Designing a minibinder against the exodeoxyribonuclease 7 small subunit

The site on the exodeoxyribonuclease 7 small subunit of Streptococcus pyogenes serotype M1 is a long, helical surface where leucines, phenylalanines and methionines lie among glutamates. A binder has to cover the nonpolar side chains without stranding the neighbouring charges away from water. All structures here are computed, so every effect on binding should be read as a prediction.

Target sequence: MSKTKTFEENLQDLETIVNKLENGDVPLEEAISEFQKGMLLSKELQKTLQAAEKTLVKVMQADGTEVDMDD

Starting binder, 77 residues with two helices at the interface: DEDFEEIIEKAEEAIAEALREIRRIMEDEEDHDGWKEDLIENLTEKIIEAIISVLKMLLKNIKKNKKKTKKLIKILR

Structure prediction before any mutation:
Amino acid sequence: MSKTKTFEENLQDLETIVNKLENGDVPLEEAISEFQKGMLLSKELQKTLQAAEKTLVKVMQADGTEVDMDD
Amino acid sequence: DEDFEEIIEKAEEAIAEALREIRRIMEDEEDHDGWKEDLIENLTEKIIEAIISVLKMLLKNIKKNKKKTKKLIKILR
């Protein structure tokens, strides 16, 4: 638990990976390692957002708040 | 969700297939006028470009979903 990064830290790490790959002369082995890190970060970030959204939708349904605001 | 997971799965498969192709080329002892090294370099570049494209797409999707979540929080206030 104490080693868990925040959502914003994980997002920054993913942005850093993308920038490194775009701007660097990165060898294939390193690019694959960074890709694997990026995929894990993406899954974690998405899971956090999905959990938050599911919780918020439940609160809105109990409160009677409309869910479909903006597409 | 489905779109996000599908992107990751397809990317992993495409990259794994490209890596298997590189491995097969490296294991083939026949070298036709240095074409193996050129082919491996071209595949490497394509893999790196694909990796970048996929990660940028995932990042864009995450930022879009973050914006939607912020809207939901604002509605509850």

Residues marked "target" belong to the target, and all others to the binder. Each step applies replacements to the baseline, the best design so far, and is compared with it.

Step 1. With K71A and I73V, the modelled interface holds steady. A71 gives up the salt bridge to target D70, while V73 still meets target L56, as isoleucine did. The ion pair appears dispensable, and the starting design remains the baseline.

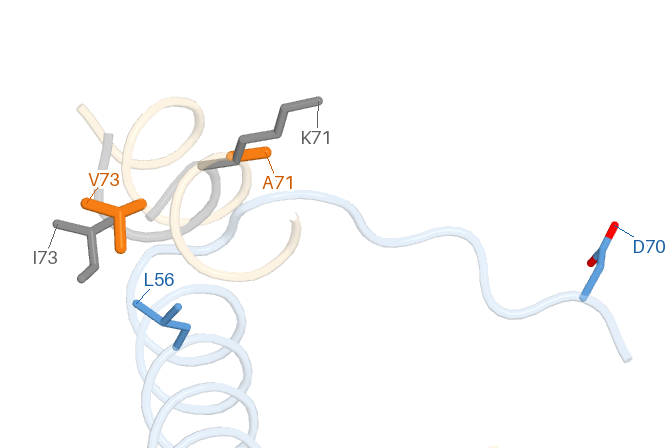
K71A and I73V near target L56 and D70, with old side chains in gray, new ones in orange and target residues in blue. Only one of the repeated predictions is pictured each time, with dashes for its possible hydrogen bonds; the text counts only contacts that most of the models share.

Step 2. E45G and I47V leave the modelled interface much as it was. Position 45 has no lasting contact with the target in either form. The shorter V47 stays against target L28, which L19 now also reaches. Neither replacement is kept.

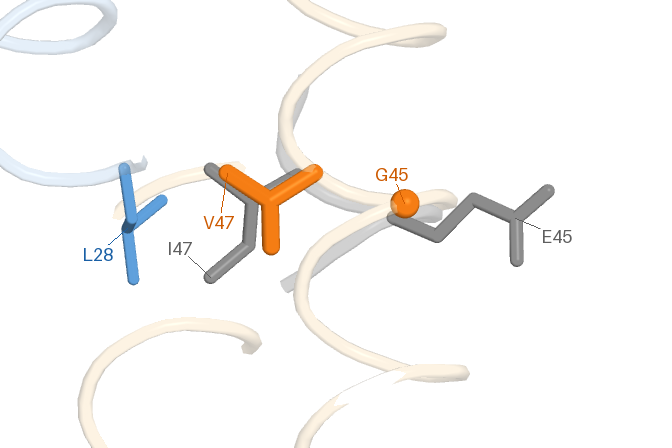
E45G and I47V, shown with target L28.

Step 3. After E12A, K56F and L76Y, the modelled interface deteriorates. A12 loses target M39. F56 only grazes target V18 and E22, where lysine lay along both and paired with the glutamate. Y76 retains target V59 and M60 but loses target L56. Any of these losses could matter, and the baseline stands.

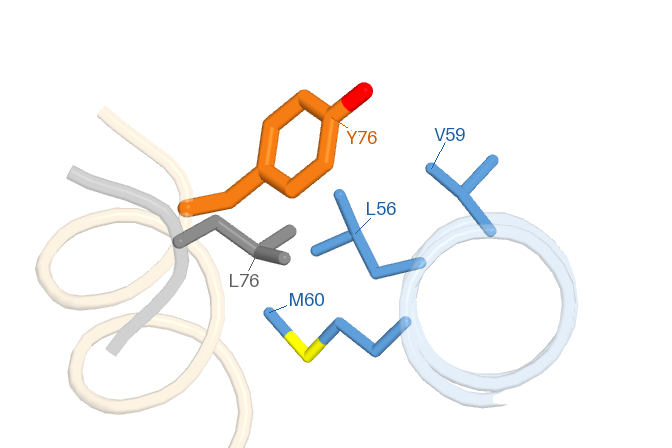
L76Y beside target L56, V59 and M60.

Step 4. N65K and T69I are introduced, and the modelled interface improves. Position 65 trades a hydrogen bond to target Q46 for contact with target L49 and a salt bridge to target E53. T69 only brushed the surface, whereas I69 rests against target L49 and E53. Added nonpolar cover and a complementary charge probably outweigh L76 losing target L56. Both replacements enter the baseline, their separate shares unknown.

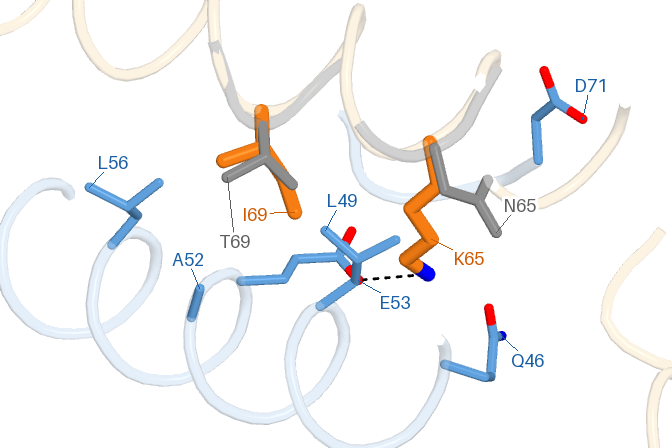
N65K and T69I among target Q46, L49, A52, E53 and L56.

Step 5. T44S, I51Q and L59I make no clear difference to the modelled interface. S44 keeps target L28, and I59 keeps target L14 and E15. Q51 holds on to target F35 but lets go of target A31 and I32, so position 51 seems to tolerate a polar side chain. The baseline is unchanged.

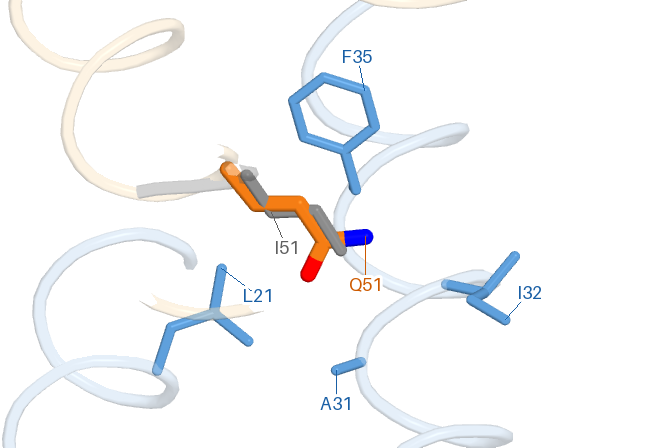
I51Q with target L21, A31, I32 and F35.

Step 6. Given F4L, K56R and L59I, the modelled interface stays level. L4 largely withdraws from target S42 and Q46. R56 preserves the salt bridge to target E22 but loses target V18, which I59 picks up. These and other shifting contacts may offset one another, and nothing is carried forward.

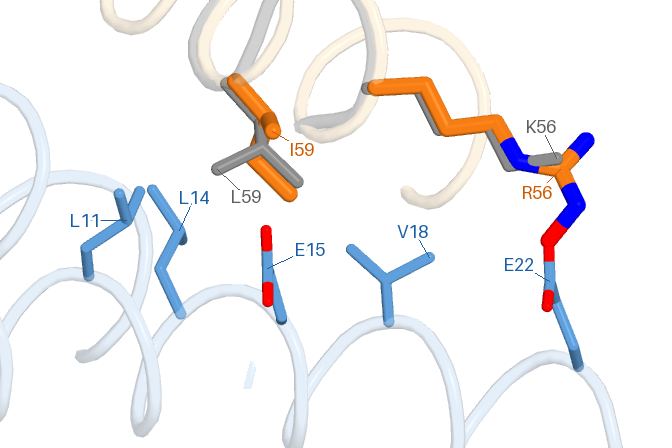
K56R and L59I facing target L11, L14, E15, V18 and E22.

Step 7. Under I47W and K64H, the modelled interface deteriorates. W47 extends from target L28 to target I32, while I51 loses that same isoleucine. Position 64 makes no stable contact before or after. The large ring may crowd its neighbours, though its effect is not isolated. Both replacements are dropped.

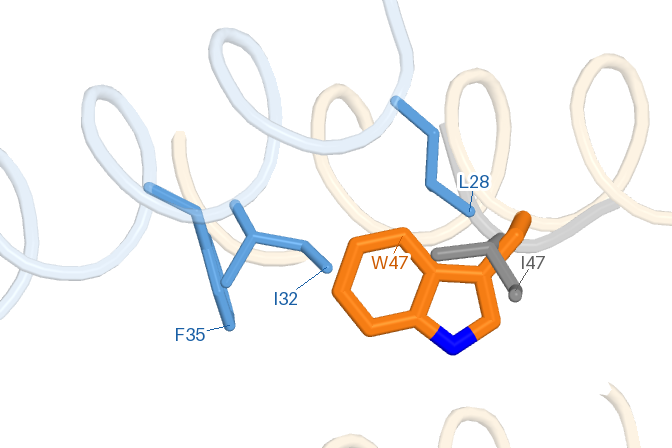
I47W near target L28, I32 and F35.

Step 8. L72G and L76N are tried together, and the modelled interface deteriorates. Both leucines lay against target M60, and neither new residue maintains a contact. The likely cost is an uncovered hydrophobic patch, and glycine may also loosen the helix. The baseline keeps its leucines.

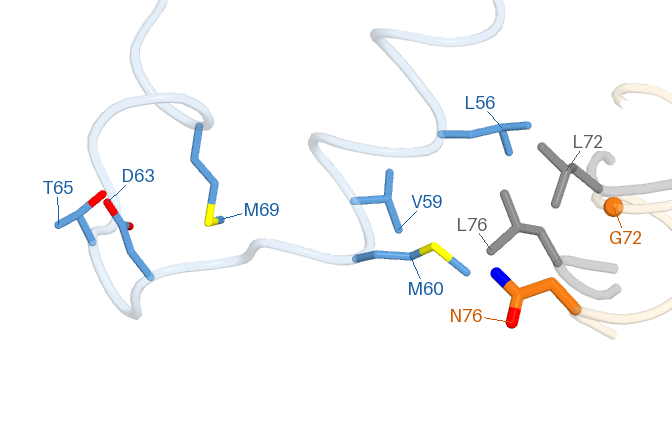
L72G and L76N opposite target L56, V59 and M60.

Step 9. With L58Q, I62D and K64H, the modelled interface deteriorates sharply. L58 and I62 both met target S42, and I62 also met target L45. The variant cannot be placed reliably, so its contacts are unknown. Putting polar and charged groups on this nonpolar face is a plausible cause, and the set is discarded.

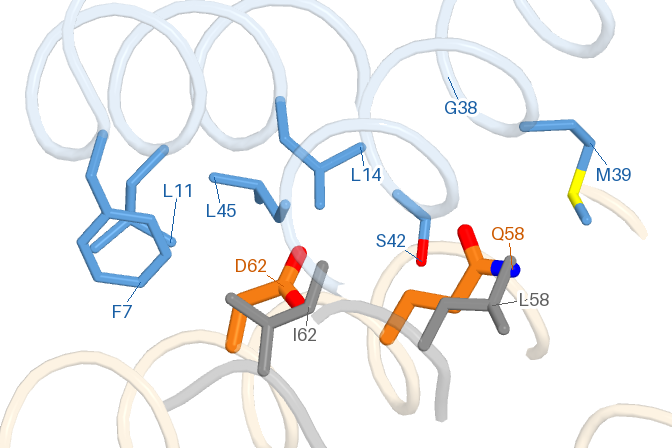
L58Q and I62D with target M39, S42 and L45.

Step 10. When E12L, T44S and I51Q are combined, the modelled interface improves. Glutamate 12 met target M39, and leucine covers target F35 as well, a natural match for these hydrophobic side chains. S44 and Q51 behave as in step 5. Elsewhere, L58 gains target M39 and I62 gains target Q46 and L49, while F4 loses its contacts. The comparison with step 5 points toward E12L, although that variant also carried L59I. All three replacements join the baseline.

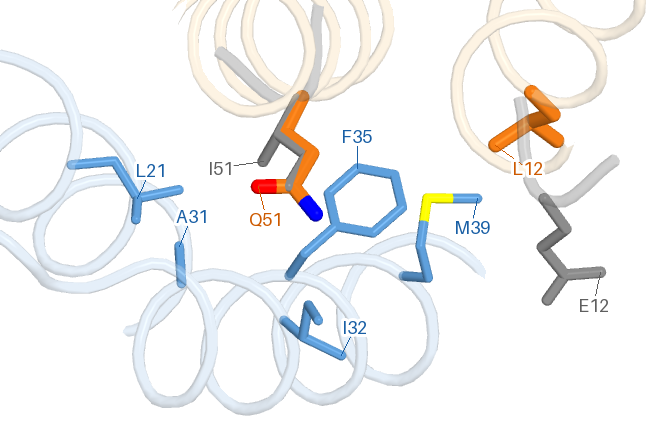
E12L and I51Q around target A31, I32, F35 and M39.

Step 11. L59F and I69K cause the modelled interface to deteriorate substantially. F59 adds target L11 to the leucine's contacts with target L14 and E15, but K63 loses its salt bridge to that glutamate. K69 pairs with target E53 and abandons target L49, which I62 also loses; L72 leaves target M60. The new contacts apparently cannot repay this wider disruption, and the baseline stays.

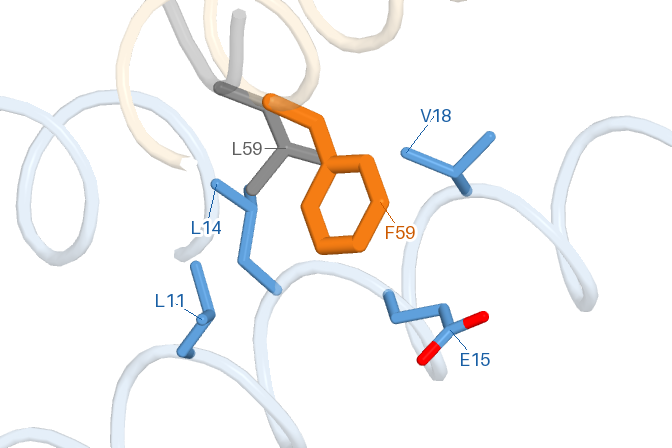
L59F among target L11, L14, E15 and V18.

Step 12. Following I48G and L58I, the modelled interface deteriorates. I58 keeps the leucine's contacts with target M39 and S42, whereas G48 has no side chain to cover target L28 and A31. That gap, along with glycine's poor helix propensity, is the likelier explanation. Neither replacement is retained.

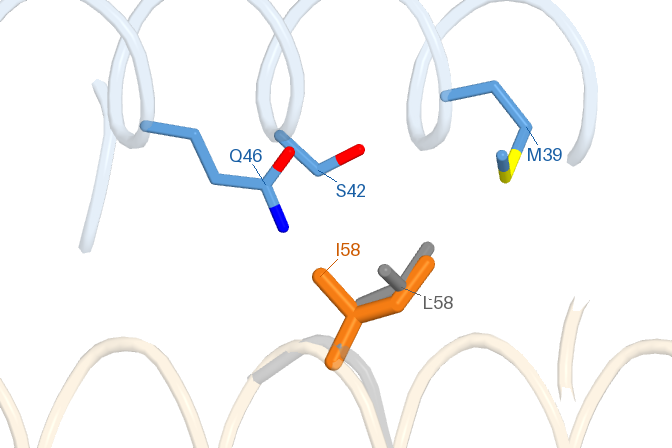
L58I next to target M39, S42 and Q46.

Step 13. L55R, I62L and L72E are applied, and the modelled interface deteriorates severely. No dependable binding arrangement emerges. In the baseline, L55 sits against target V18, F35 and G38, and L72 against target M60, so both new charges would face nonpolar surroundings. The milder I62L cannot be judged separately, and all three are set aside.

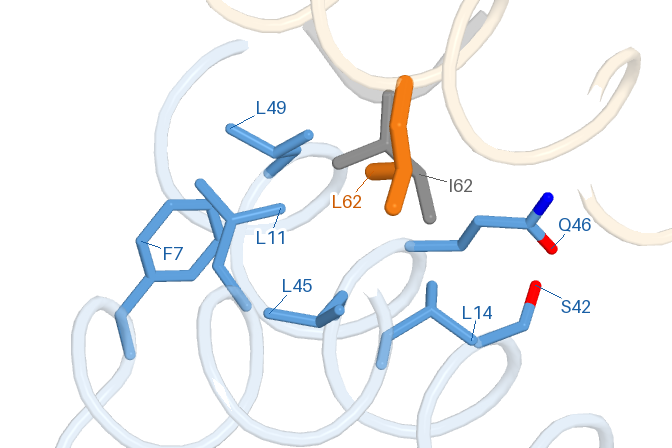
I62L, with the variant overlaid on the earlier design's pose, near target S42, L45, Q46 and L49.

Step 14. With L72M and L76I, the modelled interface is essentially unchanged. M72 keeps target M60 and adds target E53 and L56, while I76 meets target V59 and M60 just as leucine did. Read alongside step 8, this suggests that sizeable hydrophobic side chains matter more here than their exact shape. The baseline stands.

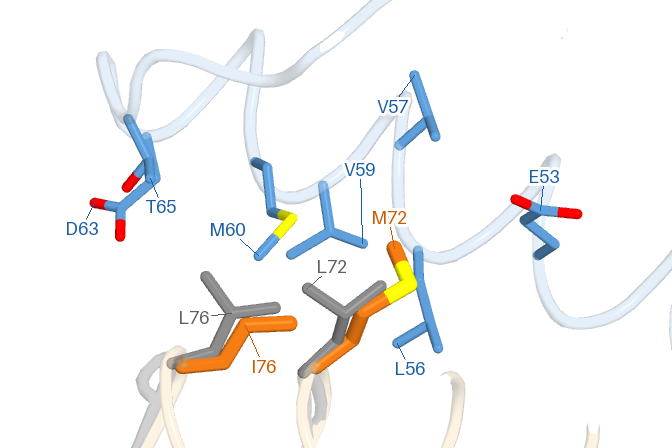
L72M and L76I along target E53, L56, V59 and M60.

Step 15. On introducing I15L and I62P, the modelled interface deteriorates greatly. I15 met target F35, and I62 spanned target S42, L45, Q46 and L49, but the variant's position is too uncertain to assign contacts. Proline lacks the backbone hydrogen that a helix needs, making it the stronger suspect. Neither replacement is kept.

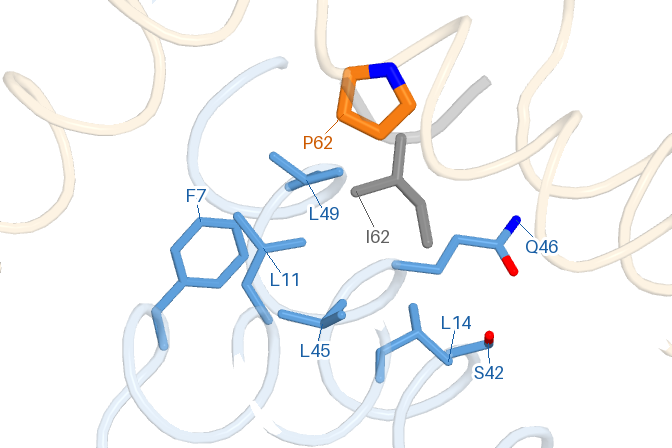
I62P with target S42, L45, Q46 and L49.

Step 16. L55M and I62E lead the modelled interface to deteriorate steeply. Again there is no trustworthy placement. Methionine preserves the nonpolar character of position 55, whereas glutamate would bring a charge toward target L45 and L49. Position 62 may need isoleucine's shape as well as its hydrophobicity, though it is never changed alone. The baseline is retained.

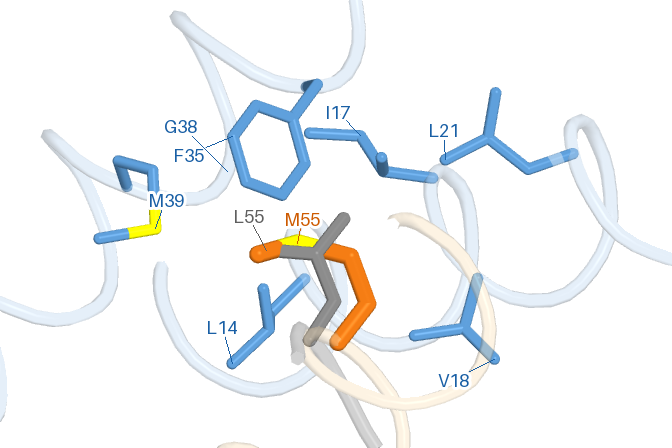
L55M near target V18, L21, F35 and G38.

Step 17. After I47Y and K66I, the modelled interface deteriorates markedly. Y47 reaches from target L28 to target I32, as tryptophan did in step 7. I66 keeps target F7 and gains target L49 but forfeits the salt bridge to target E8. Aromatic bulk, the lost charge or both could be responsible, and the pair is dropped.

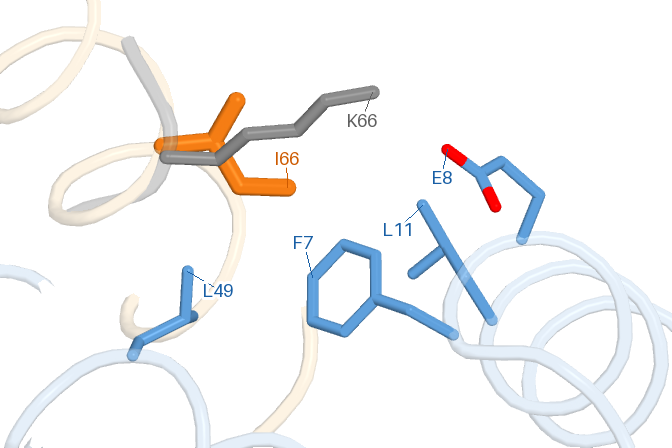
K66I beside target F7, E8, L11 and L49.

Step 18. K56I and I69L leave the modelled interface about the same. I56 stays against target V18 without the salt bridge to target E22, and L69 reproduces the contacts with target L49 and E53. A missing ion pair alone is therefore unlikely to explain step 3. The baseline does not change.

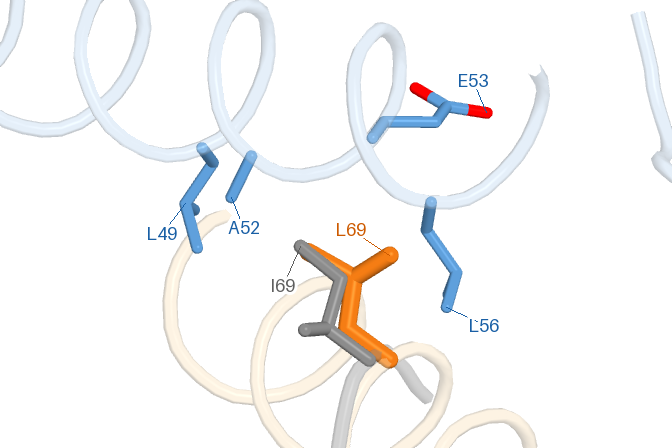
I69L with target L49, A52, E53 and L56.

Step 19. With D3E and I47V, the modelled interface improves. Position 3 has no lasting contact with the target either way. V47 keeps target L28, and L19 gains it too. The same shift brought no benefit in step 2, with different accompanying residues, so the contacts do not explain this gain. Both replacements are carried forward.

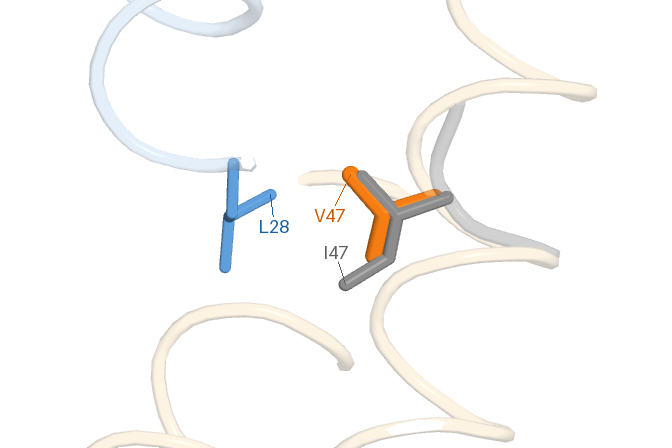
I47V beside target L28.

The best design overall comes from step 19 and carries D3E, E12L, T44S, I47V, I51Q, N65K and T69I. Its modelled interface is confidently predicted and greatly improved over the start. In this model, K68 rather than K65 forms the salt bridge to target E53.

Final sequence: DEEFEEIIEKALEAIAEALREIRRIMEDEEDHDGWKEDLIENLSEKVIEAQISVLKMLLKNIKKKKKKIKKLIKILR

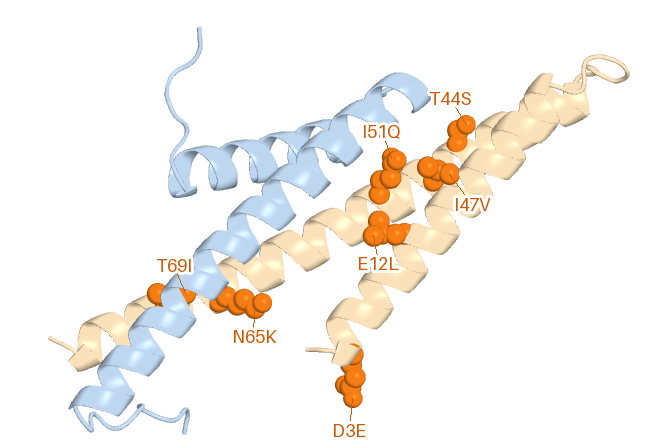
The final complex, with the target in pale blue, the binder in pale orange and side chains that differ from the start as orange spheres.

The predictions favor a long aliphatic face with charged partners along its edges. L55, L58, L59 and I62 form its centre, covering target L14, V18, F35, M39, L45 and L49. Leucine at 12 extends the cover over target F35 and M39, while position 51 accepts glutamine. Around target L28, the models favor I48 with valine or isoleucine at 47. Toward the other end, they favor isoleucine or leucine at 69 against target L49, and sizeable hydrophobic residues at 72 and 76 against target V59 and M60. K63 and K66 are worth keeping opposite target E15 and E8, whereas the salt bridges from positions 56 and 71 appear optional.

The predictions disfavor aromatic rings at 47 and 59, glycine at 48 and 72, and charges at 55, 69 and 72. They also argue for leaving I62 alone, since every variant that changes it loses a reliable modelled placement. These cautions all come from combined replacements, so the part each position plays is an inference.